Swaps in a minibinder against a fungal lectin domain

The binder covers a patch of beta strands and adjoining loops on a calcium-mediated lectin domain-containing protein from Ophiocordycipitaceae. The surface mixes hydrophobic, polar and charged side chains. All structures and outcomes here are a model's predictions, plausible but unconfirmed by experiment.

Target sequence: MPAKVHISANKAIISGASGNFRSATIKANADVLQLVTIRVDETDFRFTGMGEADKIIGSTQLPDSFDKIEVTSEFVDGQKARPSVELRNMGFSSLGAGGKLVIVAENGDDESFDDTIIEFHA

Starting binder, 72 residues: EIIFPPLRLPVTINGKEYLLDANAWRDDETGDFYLNAVALDDDGELVAQYEFQFEEENGRLVLLREITKIIQ

The two are predicted to dock like this:
């Protein structure tokens, strides 16, 4: 059974995914700083960056075992970190040797839904 | 490709301690290195934001450009 994803505002909760993902990659398409927190159980992995053309701004290896992952997406408007307006679960896809789960975020200015891209890889 | 882990560094800015969240990566097309970093206060207000570009020269990183440097 694939991982279960529940999205609320600028957060996504991924459960039932222990052993399904070995790493996460974060990408940006924004001219303002994106902030991503990936919480695996009680451990936070924090990433910051900006760029164009799906710029990779960070990655991490995931623990072999966990109960849930919580993704929080924010951006800096020059004064303050603000929550991304909306996240979307783009679903699972399969590529060659494994699949990936893609979560995308929108800051609220162009509705492209690619300001931040969070990929979880098998 | 990312070749550095993200870092959380204690820093003192204007006499107060913060945690600086920093990421670094290398641009495979140019070979340059980038560092992005941010510190926020307890209310989420921006305290510091950095984006620095480095080039590698004789095994050392040399600052090429300060793309962003904000300290509030």
């Amino acid at each position: 059974m694939p991982a279960k994803v529940h999205i609320s505002a600028n957060k996504a909760i991924i459960s039932g995914a222990s052993g399904n993902f070995r790493s996460a990659t974060i990408k940006a398409n924004a001219d303002v700083l994106q902030l991503v927190t990936i919480r695996v159980d009680e451990t936070d992995f924090r990433f910051t960056g900006m760029g164009e053309a799906d710029k990779i701004i960070g990655s991490t290896q995931l623990p072999d075992s966990f109960d849930k992952i919580e993704v929080t997406s924010e951006f800096v408007d020059g004064q303050k970190a603000r929550p991304s307006v909306e996240l979307r679960n783009m679903g699972f896809s399969s590529l060659g040797a494994g699949g990936k789960l893609v979560i995308v975020a929108e800051n609220g200015d162009d509705e492209s839904f690619d300001d931040t891209i969070i990929e979880f890889h098998a | 490709e990312i070749i550095f882990p993200p870092l959380r560094l204690p820093v003192t800015i204007n006499g107060k301690e913060y945690l600086l969240d920093a990421n670094a990566w290398r641009d495979d097309e140019t070979g340059d290195f980038y560092l992005n970093a941010v510190a926020l206060d307890d209310d989420g207000e921006l305290v510091a934001q950095y984006e620095f570009q480095f080039e590698e020269e004789n095994g050392r990183l040399v600052l090429l450009r300060e793309i962003t440097k904000i300290i509030q």

Each round makes one or more swaps in the parent, the best binder so far. The first parent is the starting design, which the model cannot place on the target with confidence.

Round 1. Glu45Trp on the target: a probable improvement. The binder now settles into a pose, with this loop tryptophan lying against target Gln79 and Lys80. Its broad ring plausibly covers the nonpolar stems of those side chains better than a glutamate can. This variant becomes the parent.

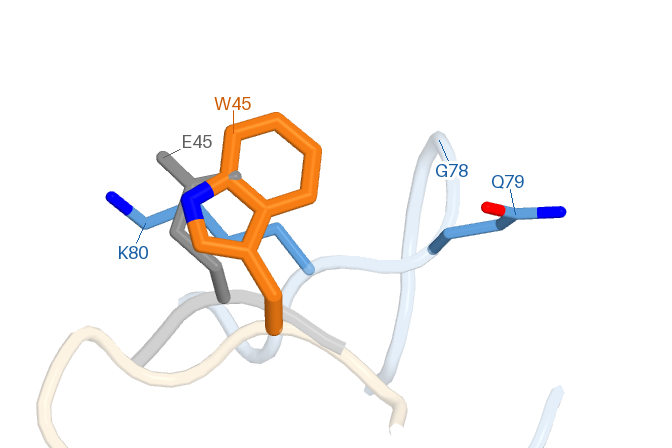
Glu45Trp beside target Gly78, Gln79 and Lys80, with the old side chain gray, the new one orange and target residues blue. Only one of the repeated predictions is pictured each time, with dashes for its possible hydrogen bonds; some don't hold up in repeat predictions, and the text doesn't count them.

Round 2. The predicted effect of Glu1Asp and Leu7Phe on target engagement is comparable to the parent. Neither the N-terminal residue nor position 7, in the first strand, holds a steady target contact before or after, which fits the lack of change. The parent stays.

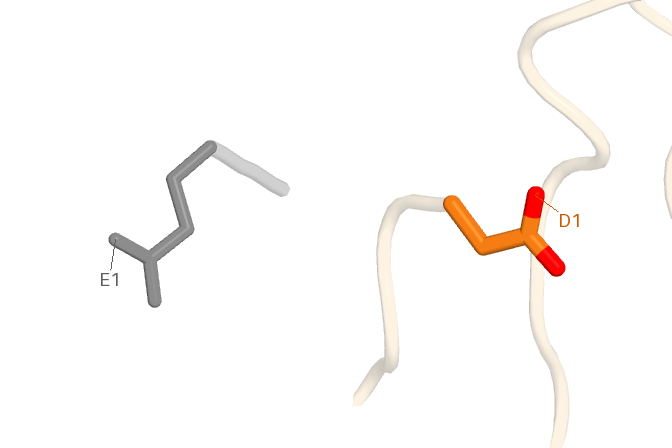
Glu1Asp, with the old binder laid onto the new pose and no target residue close enough to draw.

Round 3. Versus the parent, Thr12Ile, Asn23Ser and Arg26Phe are predicted to bind equally well. Only loop position 23 touches the target. Asparagine hydrogen-bonds to the backbone of target Thr48, whereas the shorter serine rests against target Phe47. The apparent trade is even, and the swaps are dropped.

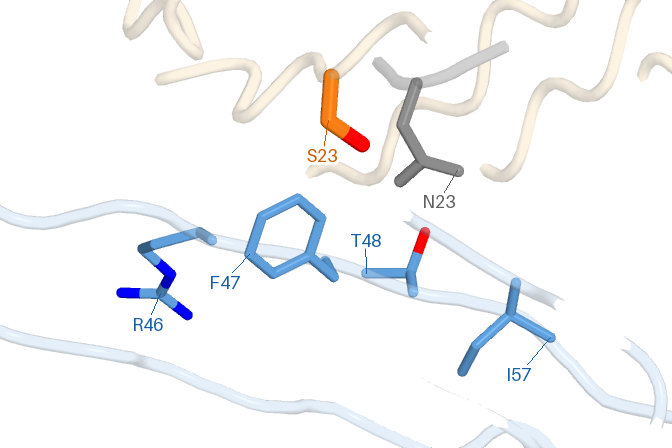
Asn23Ser with target Arg46, Phe47, Thr48 and Ile57.

Round 4. Phe4Thr and Leu40Val on the target: a probable impairment. In the parent, loop residue Phe4 grazes target Ser59, and Leu40, in the fourth strand, brushes target Leu35, Arg46 and Ala81. With both shortened, the pose becomes uncertain. Such light contacts hardly explain that, so lost packing within the binder may contribute. Neither swap is kept.

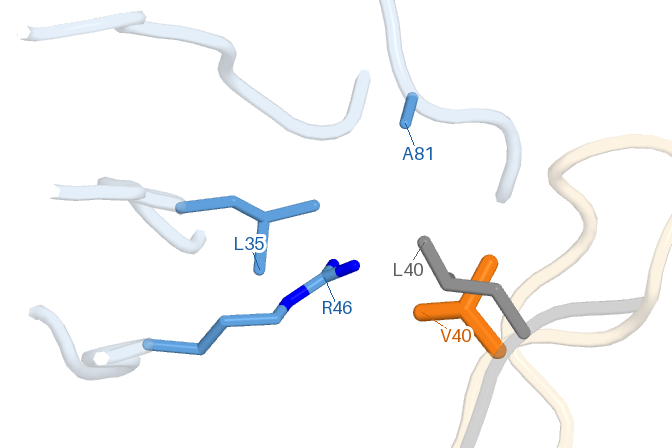
Leu40Val with target Leu35, Arg46 and Ala81.

Round 5. With Asp21Leu and Gln49Gly, predicted target engagement is reduced relative to the parent. Asp21, in the second strand, had a salt bridge to target Arg46, and Gln49, in the fifth, lay against target Leu33. The variant has no reliable pose. Leucine cannot pair with a charge, and glycine removes a side chain and tends to weaken strands, so either could be responsible. The parent stays.

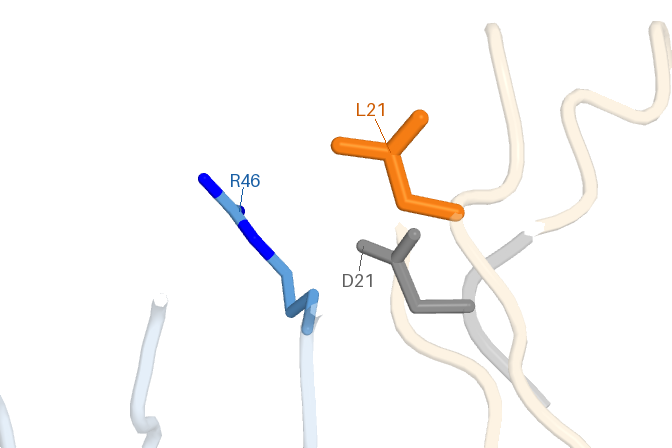
Asp21Leu with target Arg46.

Round 6. Versus the parent, Phe4Leu, Glu51Asp and Ile71Tyr are expected to bind about as well. Position 4 loses its light touch on target Ser59, and the shorter acid at strand position 51 gives up a salt bridge to target Lys55. Meanwhile Tyr71 reaches target Gln79, and binder Ile2 settles along target Ser59, Thr60 and Gln61. Gains may offset losses, and nothing is carried forward.

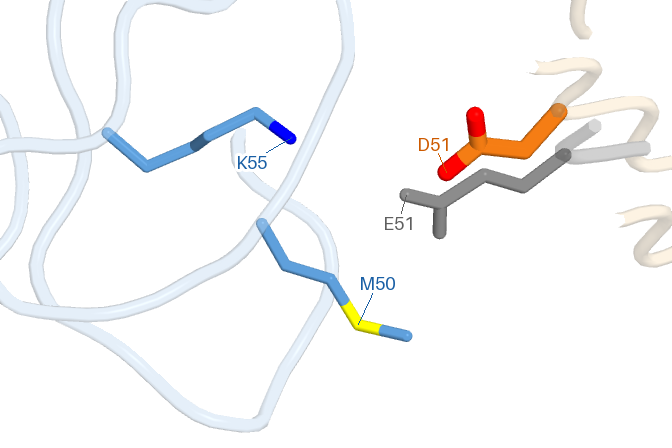
Glu51Asp with target Met50 and Lys55.

Round 7. Trp25Phe on the target: a probable wash. In the third strand, tryptophan covers target Lys55, Ile56 and Ile57 and hydrogen-bonds to the Ile56 backbone. Phenylalanine lacks that bond but lies along target Ile56, Ile57 and Gly58. Aromatic packing therefore seems to matter more here than the hydrogen bond. The parent keeps tryptophan.

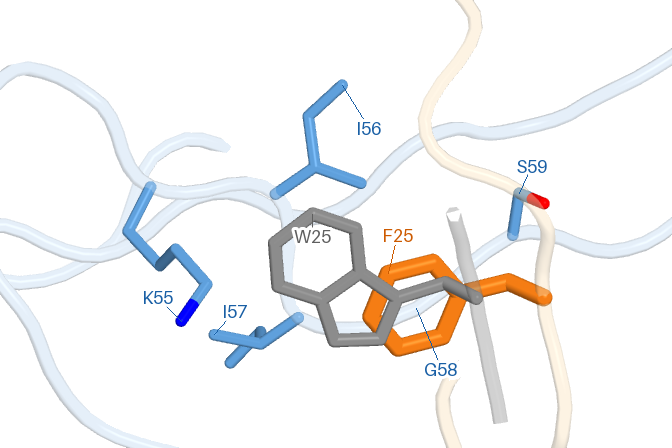
Trp25Phe along the target stretch from Lys55 to Ser59.

Round 8. With Asn23Ser, Gly44Arg and Ile71Tyr, predicted target engagement is improved relative to the parent. Loop residue Arg44 keeps glycine's backbone hydrogen bond to target Ala81 and adds a salt bridge to target Glu74. The pose shifts, Ser23 bonds to the backbone of target Arg46 and meets target Phe47, and Tyr71 rests on target Gln79. The serine and tyrosine each appeared in a neutral round, which points toward the arginine without isolating it. All three enter the parent.

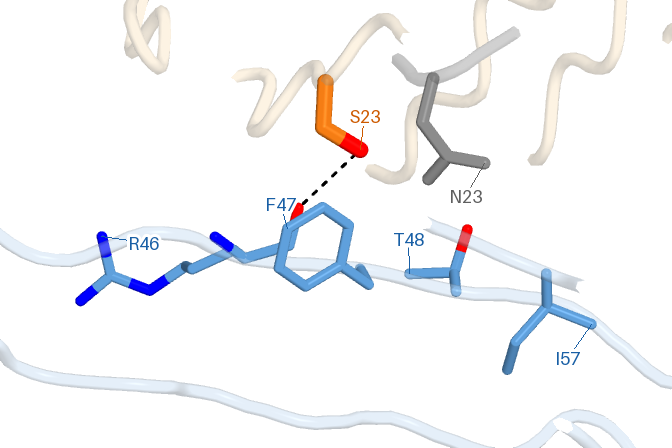
Asn23Ser with target Arg46, Phe47, Thr48 and Ile57.

Round 9. Versus the parent, Ile2Ala and Leu46Gln are predicted to bind worse. Loop residue Leu46 sits against target Leu33, Val76 and Gln79. Glutamine keeps the backbone hydrogen bond and packing with Gln79 but leaves the two hydrophobic residues, a likely cost of its polar tip. Position 2 also loses a faint contact with target Gln61, so the cause may be shared. Both are dropped.

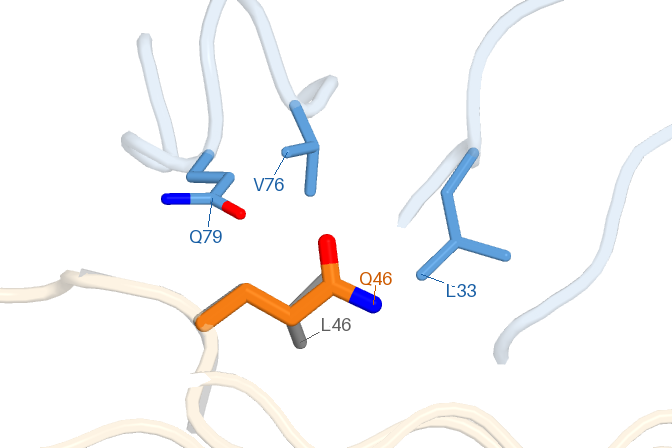
Leu46Gln with target Leu33, Val76 and Gln79.

Round 10. Val38Ile, Leu46Arg and Arg65Asn on the target: a probable impairment. The new arginine retains target Val76 and Gln79 but loses target Leu33. Strand position 38 moves from target Thr48 to target Leu35, and Asn65 removes a positive charge near target Lys55. That relief should help, so the cost more likely lies at binder position 38 or 46. The parent stays.

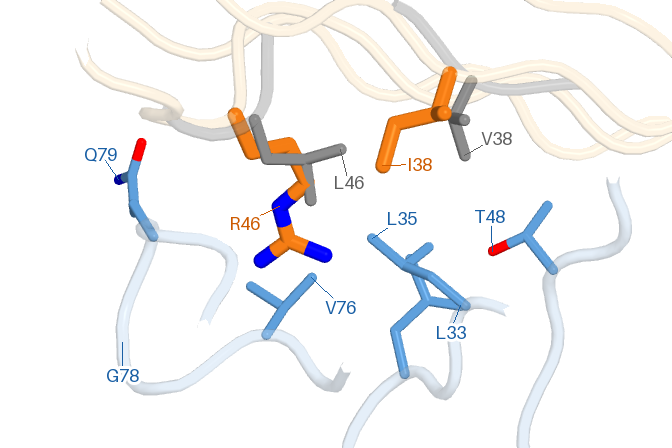
Leu46Arg and Val38Ile with target Leu33, Leu35, Thr48, Val76 and Gln79.

Round 11. The predicted effect of Arg8Lys and Gln49Leu on target engagement is comparable to the parent. Arg8, in the first strand, sits near the like charge of target Arg46, while lysine makes no steady contact. Leucine at 49 rests on target Leu33 as glutamine does, suggesting that either can supply this packing. Neither swap is adopted.

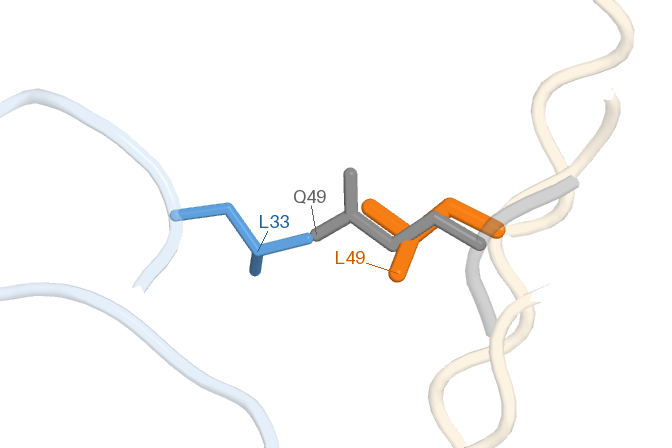
Gln49Leu with target Leu33.

Round 12. Versus the parent, Thr30Ser and Ala39Ile are predicted to bind far better. Neither position touches the target steadily, so direct contacts do not explain the gain. Isoleucine favors strands and may firm up the one carrying binder Val38 and Leu40. Elsewhere, binder Trp25 gains target Ile56 and binder Asn36 bonds to the backbone of target Ile57, although binder Asp21 loses its salt bridge. Both swaps join the parent.

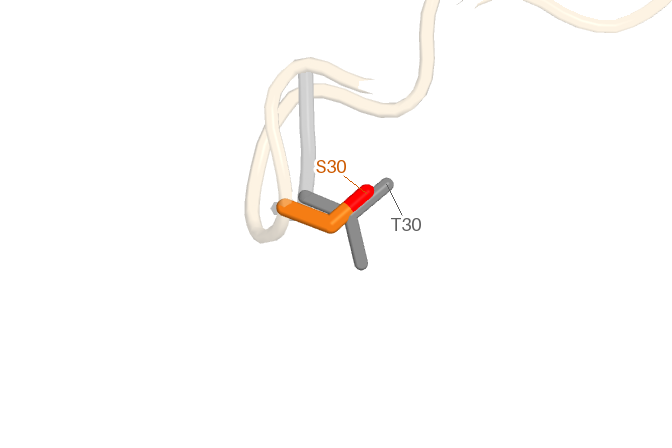
Thr30Ser, with no target residue close enough to draw.

Round 13. Trp45Glu, Leu46His and Glu51Arg on the target: a probable large impairment. The model can no longer place the binder confidently. The swaps remove the ring lying on target Gln79 and Lys80, put a polar ring beside target Leu33 and Val76, and turn the salt-bridge partner of target Lys55 into a like charge. Any of these could hurt, and the parent stays.

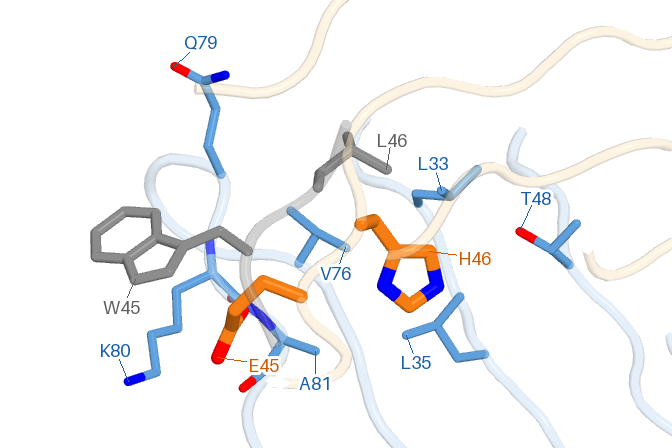
Leu46His and Trp45Glu, laid onto the parent's pose, with target Leu33, Val76, Gln79, Lys80 and their neighbors.

Round 14. With Glu1Ala and Trp25Tyr, predicted target engagement is reduced relative to the parent. Tyrosine stays on target Ile56, Ile57 and Gly58 and bonds to the Ile56 backbone, but misses target Ser59. Position 1 leaves target Gln61, and binder Glu51 loses its salt bridge. Since phenylalanine was tolerated at 25 in an earlier parent, ring size alone is a doubtful explanation. Both swaps are dropped.

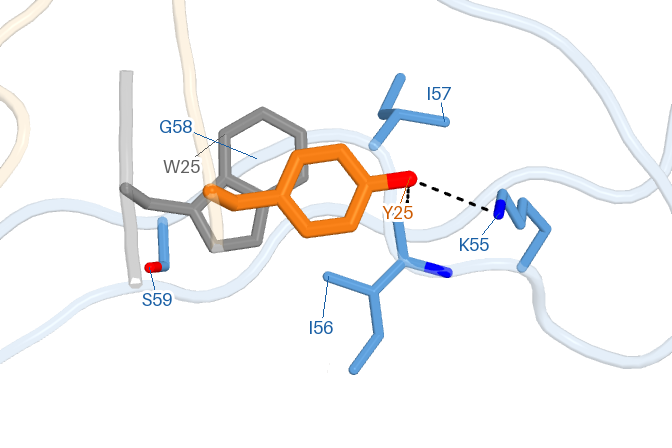
Trp25Tyr along the target stretch from Lys55 to Ser59.

Round 15. Versus the parent, Leu46His is predicted to bind far worse. This swap alone leaves no dependable pose, so it could account for round 13. A rigid, polar ring probably fits poorly where leucine meets target Leu33, Val76 and Gln79, in keeping with the variants carrying glutamine or arginine there. Leucine stays.

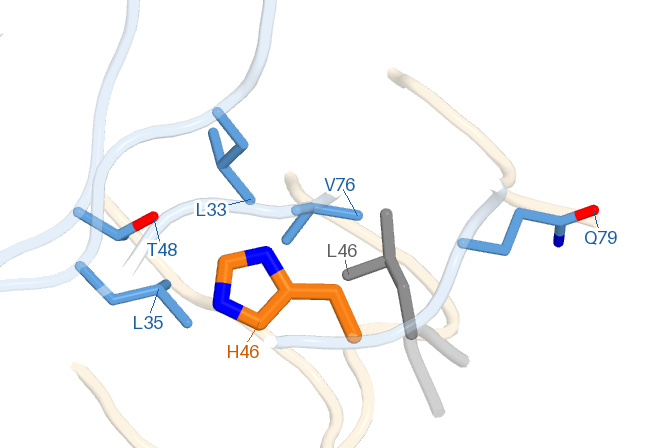
Leu46His, laid onto the parent's pose, with target Leu33, Leu35, Thr48, Val76 and Gln79.

Round 16. Asp21Tyr and Trp45Arg on the target: a probable impairment. Tyrosine extends from aspartate's contact with target Arg46 to reach target Leu35 and Thr48, and hydrogen-bonds to target Glu74. The new arginine, however, only skims target Gln79 and Lys80. Losing the tryptophan is a plausible cause given round 1, though the tyrosine may also be intruding. The parent stays.

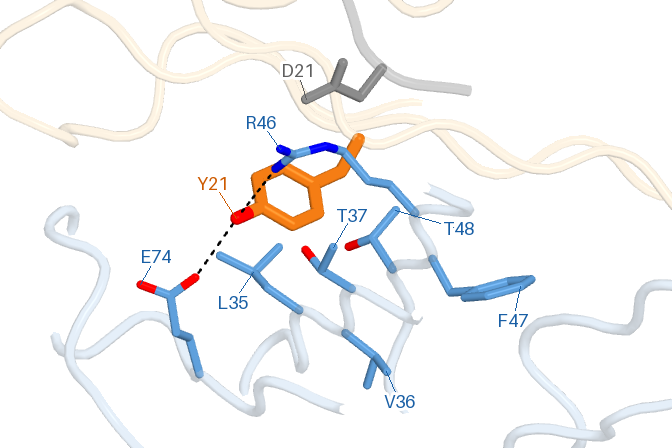
Asp21Tyr with target Leu35, Arg46, Thr48, Glu74 and their neighbors.

Round 17. With Leu7Phe, Arg8Lys and Ala24Pro, predicted target engagement is improved relative to the parent. Position 8 withdraws its positive charge from target Arg46, and binder Asp21 regains its salt bridge there. Phe7 makes no steady contact, while Pro24 grazes target Ser59 as alanine did and may stiffen the loop between binder Ser23 and Trp25. Binder Leu46 loses target Leu33, so that contact appears dispensable. The first two swaps appeared in neutral rounds, but proline is never tested alone. All three are carried forward.

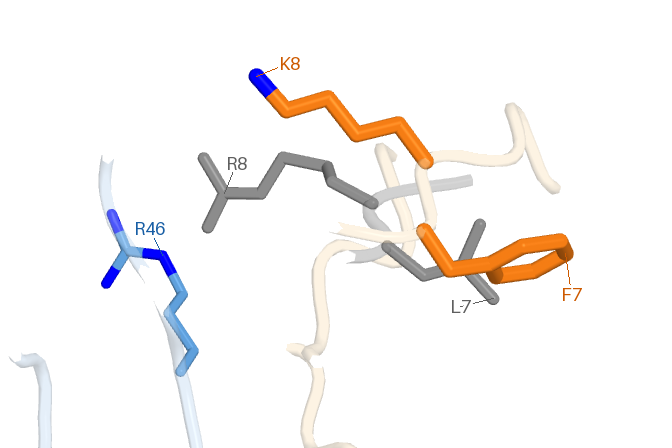
Arg8Lys and Leu7Phe with target Arg46.

Round 18. Versus the parent, Glu1Gln and Ser23Asp are predicted to bind far worse. Aspartate keeps serine's packing on target Phe45 and Phe47 and its bonds to the target Arg46 backbone, while position 1 loses only a light touch on target Gln61. Even with small losses nearby, the contacts do not explain so large a drop. Burying a charge against two aromatic residues may be the cost. The parent stays.

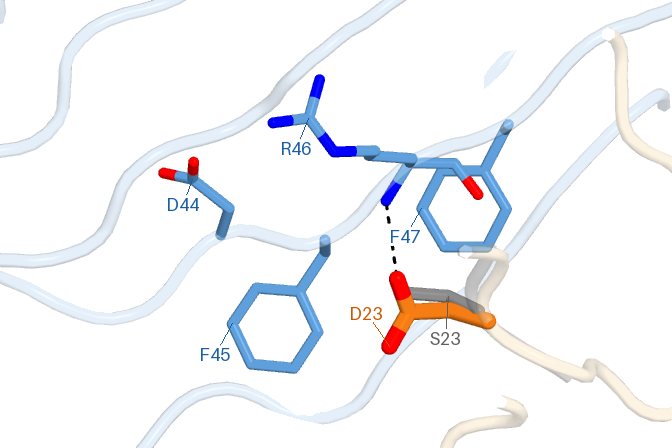
Ser23Asp with target Asp44, Phe45, Arg46 and Phe47.

The best design is the one from round 17. It has a confidently modelled interface and is predicted to bind far better than the start.

Final binder: EIIFPPFKLPVTINGKEYLLDASPWRDDESGDFYLNAVILDDDRWLVAQYEFQFEEENGRLVLLREITKIYQ

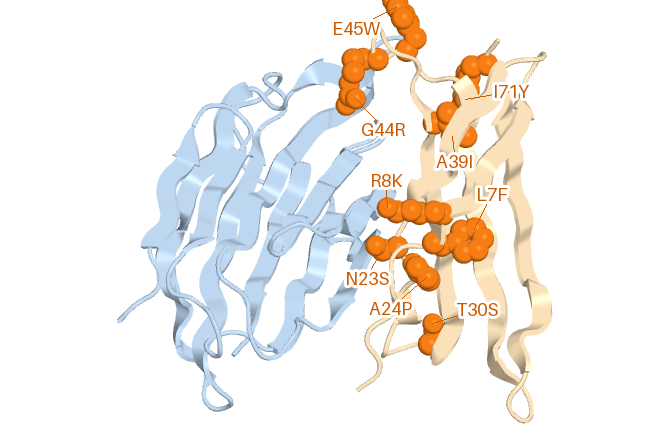
The final complex, with the target pale blue, the binder pale orange and side chains that differ from the start as orange spheres.

The predictions favor a binder that holds two parts of this surface. At target Gln79 to Ala81, binder positions 44 and 46 make backbone hydrogen bonds. The preferred side chains are arginine at 44 to reach target Glu74, tryptophan at 45 to cover target Gln79 and Lys80, and leucine at 46. These last two positions have the clearest evidence, each from a single swap.

Across target Phe45 to Thr48 and Ile56 to Ser59, the predictions favor an acid at binder position 21 facing target Arg46, a small neutral residue at 23 and an aromatic at 25, either tryptophan or possibly phenylalanine. Binder Ile3, Pro6, Val38, Leu40, Gln49 and Tyr71 supply surrounding packing, and Ile39 with Ser30 appears to help indirectly.

The predictions argue against polar side chains at binder position 46, especially histidine, and against charged replacements for Trp45. With less certainty, because the swaps came in pairs, they also disfavor aspartate at 23, glycine at 49, losing the acid at 1 or 21, and shrinking positions 4 and 40 together.